Researcher: The starting design is a 93-residue minibinder against a bacterial group II intron maturase-specific domain-containing protein.

Starting design: NEEDEEEQDELLNMLLQIAFGINPEAFPGQNFHDVEDAIYDEKSPDEIIRLLKKLLEDVKEQKEKYKDIADKYDLMIEIIEKLIKLQERKKAQ

Target, possibly one domain of the protein: MSGMLWEQKGKRLFYLQRHPSQKSMKRIRSKVRELTARSVCHEDSVAIIAKLNPVLRGWGNYFRTGNASKQFNQLDGYVWQRLRTLRVKRKGRNLRPGEAERWSREYFWSLGLHQLRGTICYPERAFFKEAA

The two are predicted to dock like this:
């Protein structure tokens, strides 16, 4: 999708110029996969998140003003499942009922994990930011 | 070939969407990530098929446990079976 100009209340807004392609999604998942490989399962989750955040912020900032909400939700979930899997591997046993909820999205957000979905700029908000 | 690689990416993306849409306890877990890693790391068709069959067994087992979302597991099974056929085509080349 090449992009779209959108107008509201006499103002010209740029929207949907940067939509994540399948190749872009594959590339960012590959980077996340490298940072959450099984070889790091014994590392502290905060340290892993500190390495993830710059990658997630850089990728997200490029797409946050475009048509990317579905892709942001998918990547947020993908990152969460990768981190949860590392916690399971660290324990060295199968999860018991209820244990998966301990490694919630909110748990990892409390450790500082960047949330892509919360950074989406709606056209009016993005347009009304200072033009400097 | 490019058609097979595009079909593989589409099927994997569909699988990711379905798997992420279920609750964490119903998620097919480590075997799902093993398949994903093998595909992105371009492991041999034989290794990917082995992992897909393990995932298929896990998904079928979880379908019996989580019957209220059995339709989501049926979709995953269909996608996993298509991925196996795709890898078998690659192997026959």
């Amino acid at each position: 999708m090449s992009g779209m100009l959108w107008e509201q209340k006499g103002k010209r807004l740029f929207y949907l110029q940067r939509h994540p392609s399948q190749k872009s999604m594959k590339r960012i998942r590959s980077k996340v996969r490298e940072l959450t490989a099984r070889s790091v399962c014994h590392e502290d989750s905060v340290a892993i998140i500190a390495k993830l955040n710059p990658v997630l912020r850089g990728w997200g900032n490029y797409f946050r003003t475009g048509n990317a909400s579905k892709q942001f939700n998918q990547l947020d979930g993908y990152v969460w499942q990768r981190l949860r899997t590392l916690r399971v591997k660290r324990k060295g046993r199968n999860l018991r009922p209820g244990e998966a909820e301990r490694w919630s999205r909110e748990y990892f957000w409390s450790l500082g994990l960047h949330q892509l979905r919360g950074t989406i700029c709606y056209p009016e908000r993005a347009f009304f930011k200072e033009a400097a | 070939n490019e058609e097979d690689e595009e079909e593989q990416d589409e099927l994997l993306n569909m699988l990711l969407q379905i798997a992420f849409g279920i609750n964490p306890e119903a998620f097919p877990g480590q075997n799902f990530h093993d398949v994903e890693d093998a595909i992105y790391d371009e492991k041999s068709p034989d290794e990917i098929i082995r992992l897909l069959k393990k995932l298929l067994e896990d998904v079928k087992e979880q379908k019996e446990k989580y019957k209220d979302i059995a339709d989501k597991y049926d979709l995953m099974i269909e996608i996993i079976e298509k991925l196996i056929k795709l890898q078998e085509r690659k192997k026959a080349q």

How does the binder sit?

Modeller: It has no reliable placement on the target. All structures and binding outcomes here are computed, not measured. Each step edits the reference, meaning the best binder so far.

Researcher: Would E25Q with D34E hurt the binder's grip?

Modeller: Yes, predicted binding weakens. Loop residue 25 loses its charge, and the acid at 34, in helix 2, lengthens. Neither design docks convincingly, so contacts cannot explain the loss.

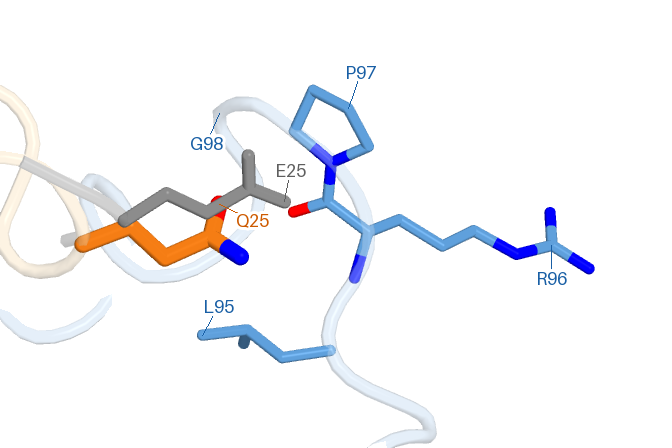
E25Q, with the old binder laid onto the new pose, shows the old side chain in gray, the new in orange, and target Leu95, Arg96, Pro97 and Gly98 in blue. The close-ups each come from a single predicted structure, whose polar contacts are dashed; a bond that most other predictions lack is treated as absent in the text.

Researcher: Quick check on D9Y with H33Q: gain, loss, or wash?

Modeller: A predicted loss. An aromatic ring replaces an acid in helix 1, and an amide replaces histidine in helix 2. The placement stays uncertain, and neither edit can be blamed alone.

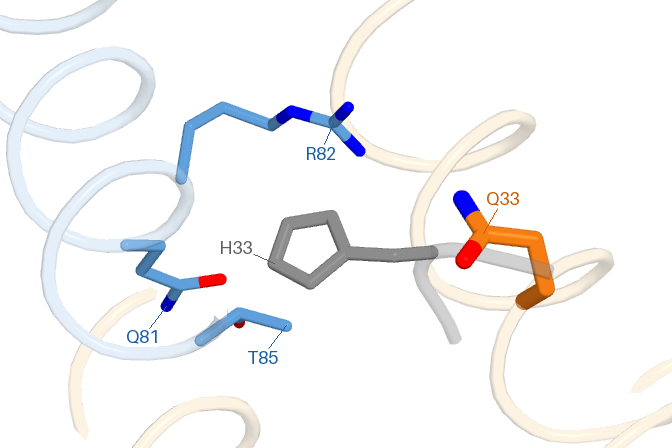
H33Q is shown with target Gln81, Arg82 and Thr85.

Researcher: Say whether E25R raises binding.

Modeller: It doesn't; it lowers predicted binding. A positive loop residue may suit this arginine- and lysine-rich target poorly, but without a trustworthy pose that is conjecture. The start remains the reference.

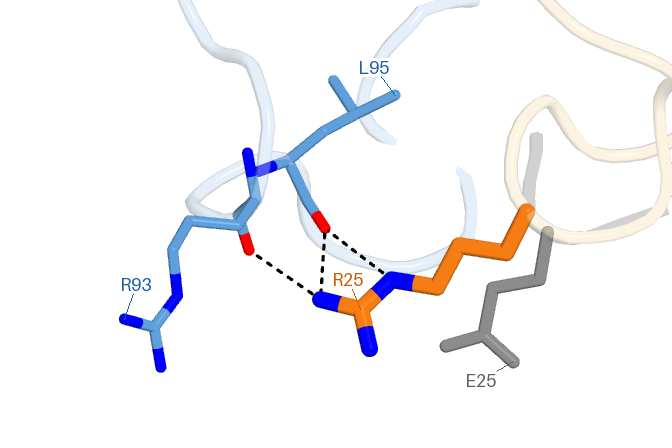
E25R appears near target Arg93 and Leu95, with the old binder laid onto the new pose.

Researcher: How would G21S with H33L change engagement?

Modeller: It strengthens modelled engagement, and a definite pose emerges. Binder Leu33 rests against target Gln81, Arg82 and Thr85, while Ser21, in the binder's first helix, has no consistent partner. Leucine plausibly suits the nonpolar parts of those side chains, and replacing glycine may steady the helix. Their contributions cannot be separated, and both carry forward.

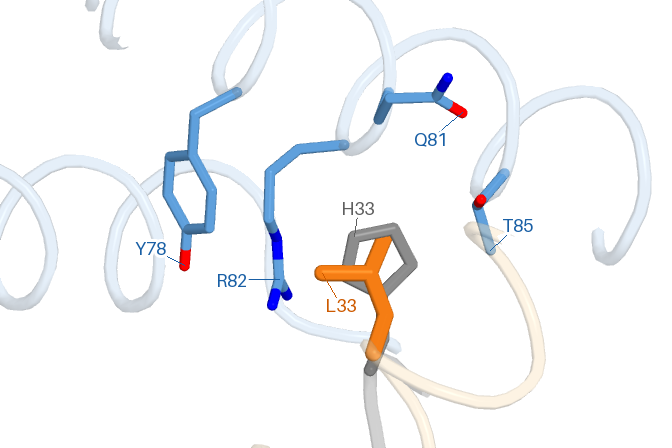
H33L is shown with target Tyr78, Gln81, Arg82 and Thr85.

Researcher: Would F27I hurt the grip?

Modeller: No, it is predicted to improve it greatly. Neither phenylalanine nor isoleucine at this loop position holds a target contact, though binder Asn13 now meets target Lys26. The effect looks indirect: perhaps the smaller, branched side chain lets the loop settle better. F27I joins the reference.

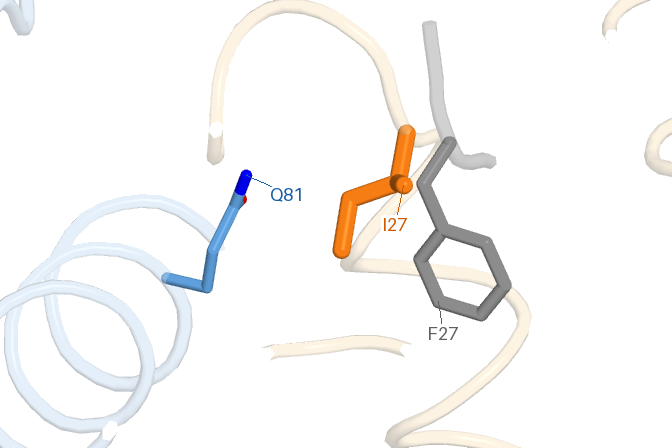
F27I is shown with target Gln81.

Researcher: D9P with Y40F: gain, loss, or wash?

Modeller: A large predicted loss, with a changed pose. Binder Asp9 forms a salt bridge with target Lys26, and binder Tyr40, in helix 2, lies against target Arg33. Neither replacement keeps its partner. Proline removes the charge and may distort helix 1, though the missing tyrosine hydroxyl could also matter.

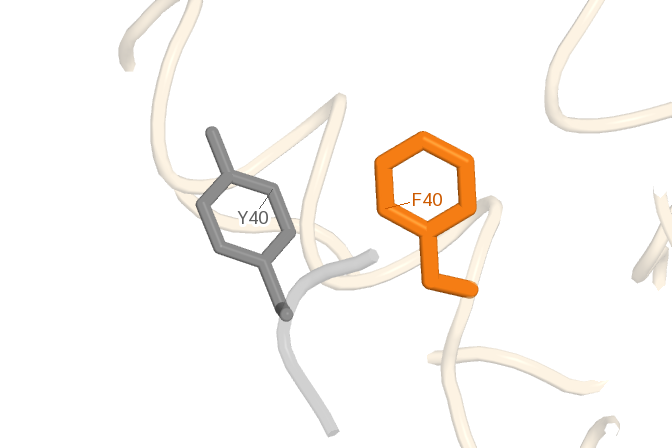
Y40F is shown with the old binder laid onto the new pose and no target residue close enough to draw.

Researcher: Say whether D37W raises binding.

Modeller: It doesn't; predicted binding falls sharply. Binder Asp37, in helix 2, pairs with target Arg33 and Arg82. Tryptophan instead spreads over target Arg38, Arg82, Thr85, Leu86 and Lys89, and binder Glu36 picks up a bridge to Arg33. Apparently the added surface cannot replace a compact acid between arginines.

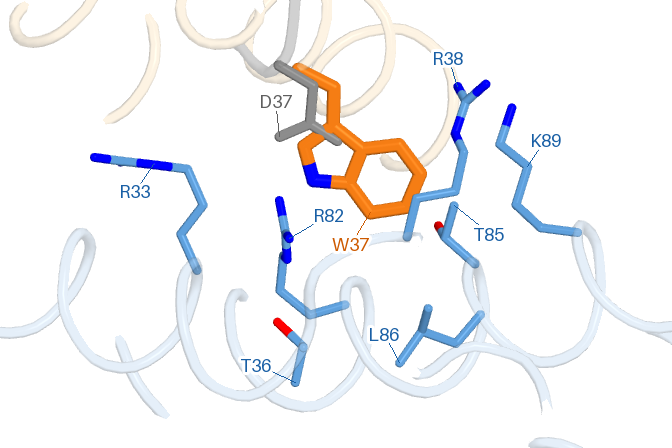
D37W is shown among target Arg33, Arg38, Arg82, Thr85, Leu86 and Lys89.

Researcher: How would L16Q, E25H, Y40F and K54D together change engagement?

Modeller: They greatly weaken it in the prediction, leaving no dependable pose. In the reference, binder Leu16 leans on target Arg29, Glu25 grazes target Trp80, and Tyr40 meets target Arg33. Binder Lys54, in helix 3, has no regular partner. Making the helix 1 leucine polar may spoil its packing, but this step cannot single it out.

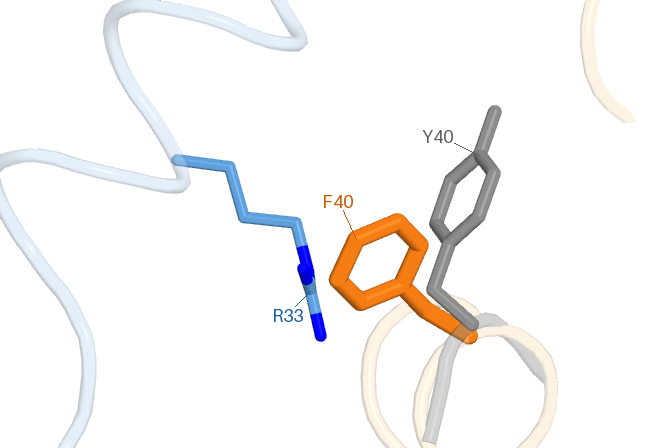
Y40F appears beside target Arg33, with the variant laid onto the reference pose.

Researcher: Would F20N with D37Y hurt the grip?

Modeller: Yes, the predicted grip is much weaker and the placement becomes uncertain. Binder Phe20, in helix 1, covers target Gly77, Tyr78 and Gln81. Glycine leaves room for a ring, which small, polar asparagine probably cannot fill. Tyrosine at 37 also removes the acid facing target Arg33 and Arg82, so either edit could be costly.

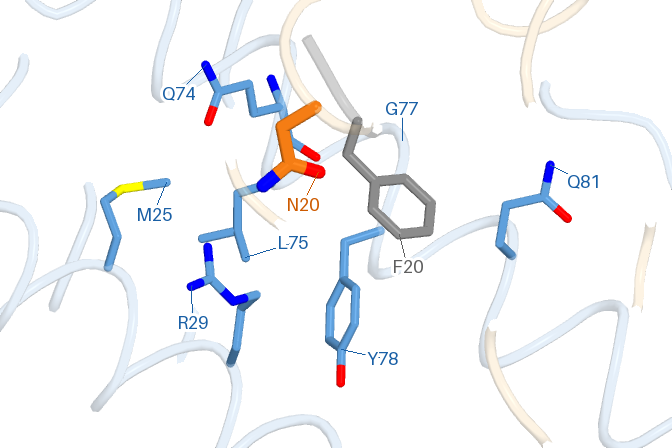
F20N appears with target Gln74, Gly77, Tyr78 and Gln81, with the variant laid onto the reference pose.

Researcher: Quick check on N13T, G29L, E36D and K67P: gain, loss, or wash?

Modeller: A heavy predicted loss, without a settled pose. In the reference, binder Asn13 touches target Lys26 and hydrogen-bonds to target Arg29. Binder Glu36, in helix 2, lies against target Arg33 and Tyr78, hydrogen-bonds to that tyrosine and pairs with target Arg82. Shorter replacements may not reach. Leucine could also crowd the spot where binder Gly29 brushes target Gln81, and proline could strain the loop at 67, which has no steady target contact.

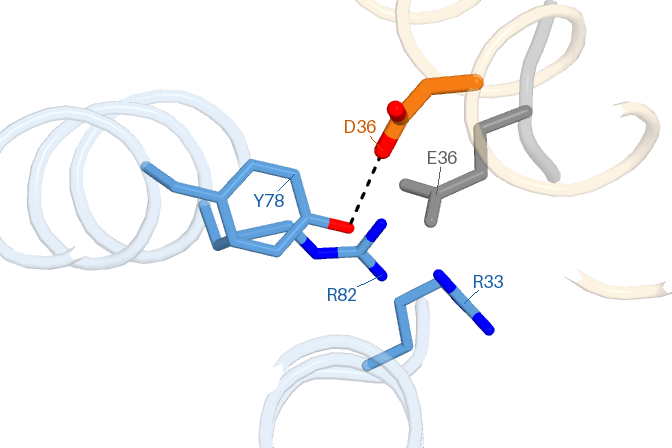
E36D is shown with target Arg33, Tyr78 and Arg82.

Researcher: Say whether E36W alone raises binding.

Modeller: It doesn't; computed binding drops steeply, and the binder no longer docks reliably. This isolates position 36. A bulky neutral ring presumably cannot reproduce glutamate's hydrogen bond to target Tyr78 and salt bridge to target Arg82.

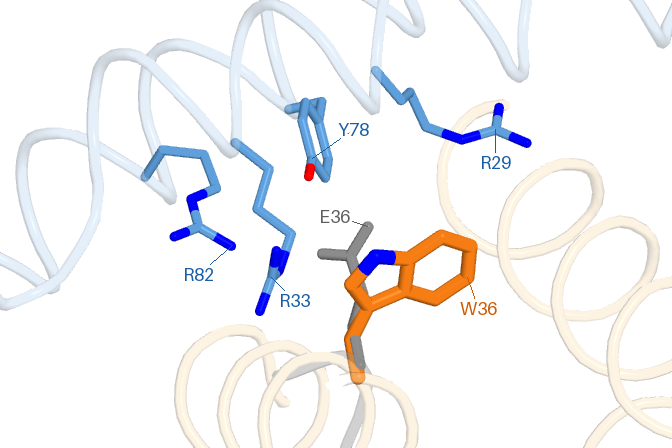
E36W appears with target Arg29, Arg33, Tyr78 and Arg82, with the variant laid onto the reference pose.

Researcher: How would E25D change engagement?

Modeller: It leaves predicted engagement about the same. The shorter acid gives up a glancing touch on target Trp80 while keeping the charge, which suggests that the touch contributes little. The reference keeps Glu25.

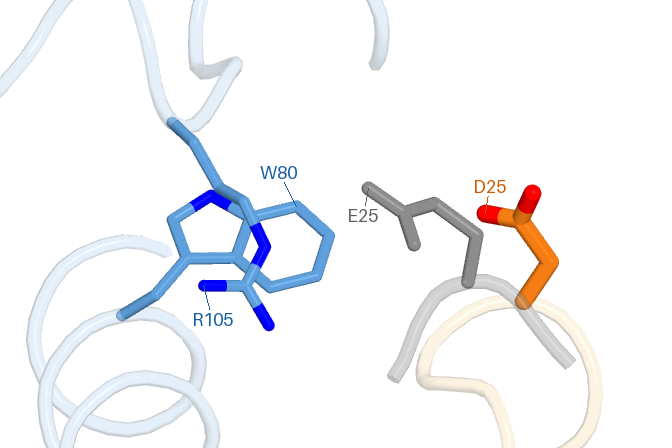
E25D is shown with target Trp80 and Arg105.

Researcher: Would S21R with D34S hurt the grip?

Modeller: Yes, severely in the prediction, with no clear pose left. In the current reference, binder Ser21 sits against target Gln74, and binder Asp34 pairs with target Lys89. Arginine brings bulk and positive charge toward a basic surface, while serine removes an acid. Both are plausible causes.

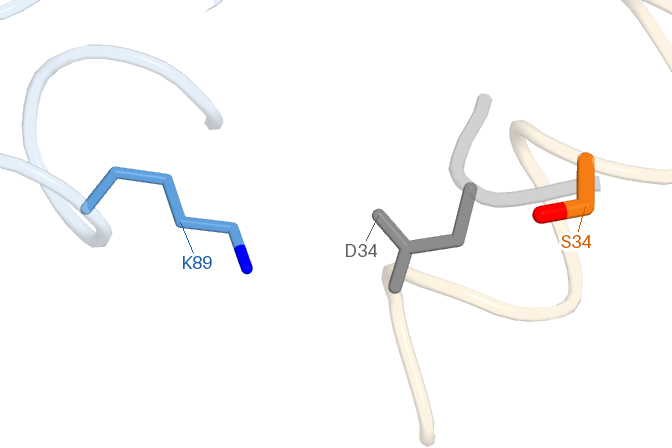
D34S is shown with target Lys89.

Researcher: F20H with I27Y: gain, loss, or wash?

Modeller: A large predicted loss, and the docking becomes unreliable. Histidine keeps a ring at 20 but is smaller and more polar, perhaps a poor cover for target Gly77, Tyr78 and Gln81. Tyrosine returns an aromatic to 27, where isoleucine outperforms phenylalanine without a lasting target contact, so the loop may suffer too.

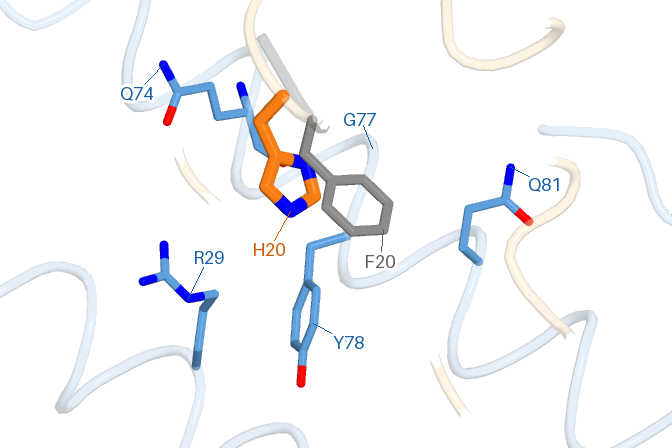
F20H appears with target Arg29, Gln74, Gly77, Tyr78 and Gln81, with the variant laid onto the reference pose.

Researcher: Say whether I27Q with E36M raises binding.

Modeller: It doesn't; expected binding is far lower, with no credible placement. Methionine has roughly glutamate's reach but no carboxylate for target Tyr78 and Arg82, so length alone may be insufficient at 36. Polar glutamine at 27 could also unsettle the binder's loop, which clouds that reading.

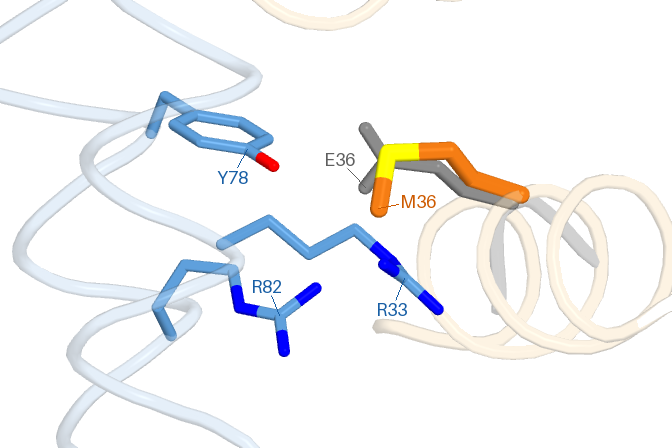
E36M appears with target Arg33, Tyr78 and Arg82, with the variant laid onto the reference pose.

Researcher: How would I22E, Q30E, Y40E and V59F change engagement?

Modeller: They strengthen predicted engagement, and all enter the reference. In helix 2, binder Glu30 keeps glutamine's contact with target Thr85 and adds packing and a salt bridge with target Lys89. Binder Glu40 lies against target Arg33, as tyrosine does. Loop position 22 and helix 3 position 59 have no regular partner before or after.

Elsewhere, binder Leu16 gains target Tyr78, Phe20 gains target Gln74, and the Ile27 backbone hydrogen-bonds to target Gln81. Binder Asn13 slips off target Lys26, and Leu33 off target Gln81. Extra negative charge probably suits this basic face, but no single edit earns the credit.

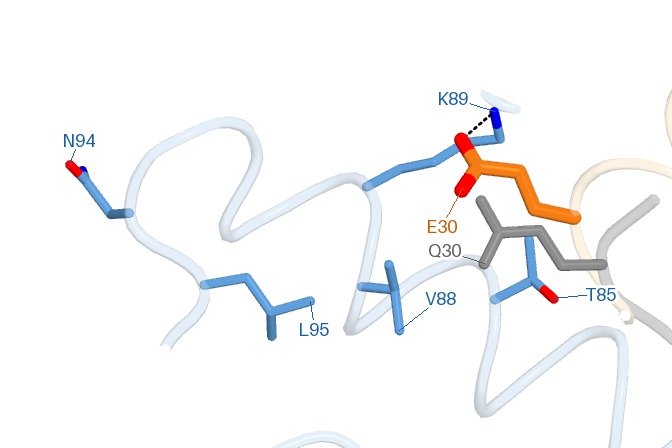
Q30E is shown with target Thr85, Val88, Lys89, Asn94 and Leu95.

Researcher: Would P24F, E25V, I27T and L33V hurt the grip?

Modeller: Yes, modelled binding weakens. In the reference loop, Pro24 rests on target Gly77 and Trp80, with a backbone hydrogen bond to target Gln81, and binder Glu25 also meets that tryptophan. Their replacements lose these contacts. Binder Val33 keeps target Thr85 and gains Gln81, but lacks leucine's reach to target Tyr78 and Arg82. Binder Ser21 also leaves target Gln74.

Binder Thr27 trades a backbone bond to target Gln81 for packing against target Trp80 and Arg84, and binder Gly29 now bonds to that glutamine through its backbone. These additions apparently fail to compensate, and the reference stands.

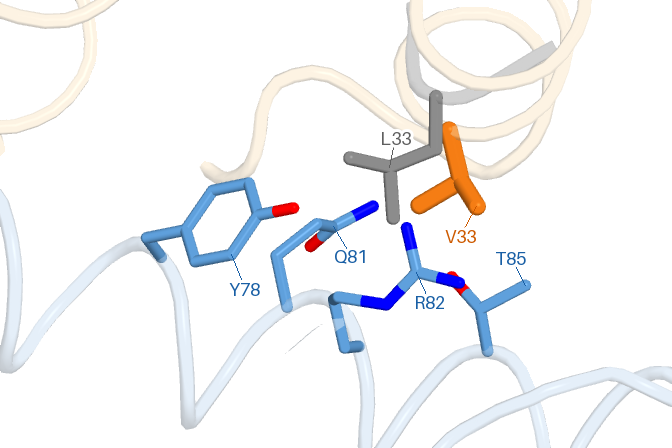
L33V is shown with target Tyr78, Gln81, Arg82 and Thr85.

Researcher: Quick check on D41E: gain, loss, or wash?

Modeller: A predicted wash. Binder Asp41, in helix 2, forms a salt bridge with target Arg33 that the longer glutamate does not hold. That bridge may be dispensable because binder Asp37 also pairs with this arginine. Asp41 stays.

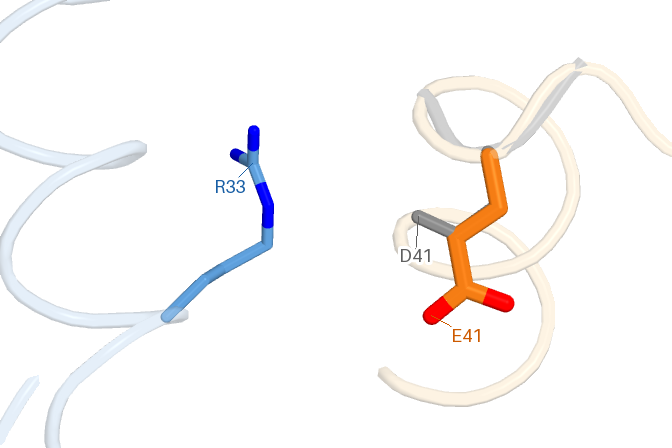
D41E is shown with target Arg33.

Researcher: Which design comes out best overall?

Modeller: The one carrying G21S, I22E, F27I, Q30E, H33L, Y40E and V59F. Its predicted binding is far better than the start's, and its interface is modelled with confidence.

Final design: NEEDEEEQDELLNMLLQIAFSENPEAIPGENFLDVEDAIEDEKSPDEIIRLLKKLLEDFKEQKEKYKDIADKYDLMIEIIEKLIKLQERKKAQ

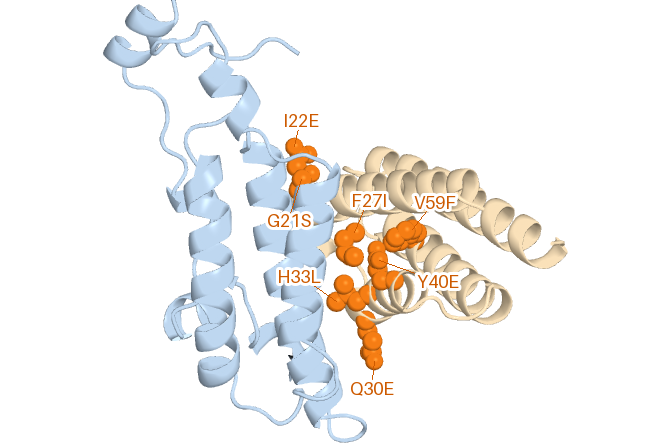
The whole final complex shows the target in pale blue and the binder in pale orange, with side chains that differ from the start as orange spheres.

Researcher: What does this target want from a binder?

Modeller: The predictions favor a nonpolar center bordered by acids. Binder Leu16, Phe20, Pro24 and Leu33 cover the target's helical surface from Gln74 to Thr85, with small Ser21 alongside. At binder position 27, isoleucine is favored over phenylalanine, possibly for the loop's shape.

Among the acids, binder Glu36 and Asp37 have the strongest support, together engaging target Arg33, Tyr78 and Arg82. Binder Asp9 pairs with target Lys26, Glu30 with target Lys89, and Asp34 with target Arg38 and Lys89. Either acid serves at binder positions 25 and 41.

The predictions disfavor swapping the acids at 36 or 37 for bulky rings, even when packing increases. Less certainly, since those edits come in combinations, they argue against polar replacements at 16 and 20, proline at 9, arginine at 21, and reworking the loop around Pro24 while shortening Leu33.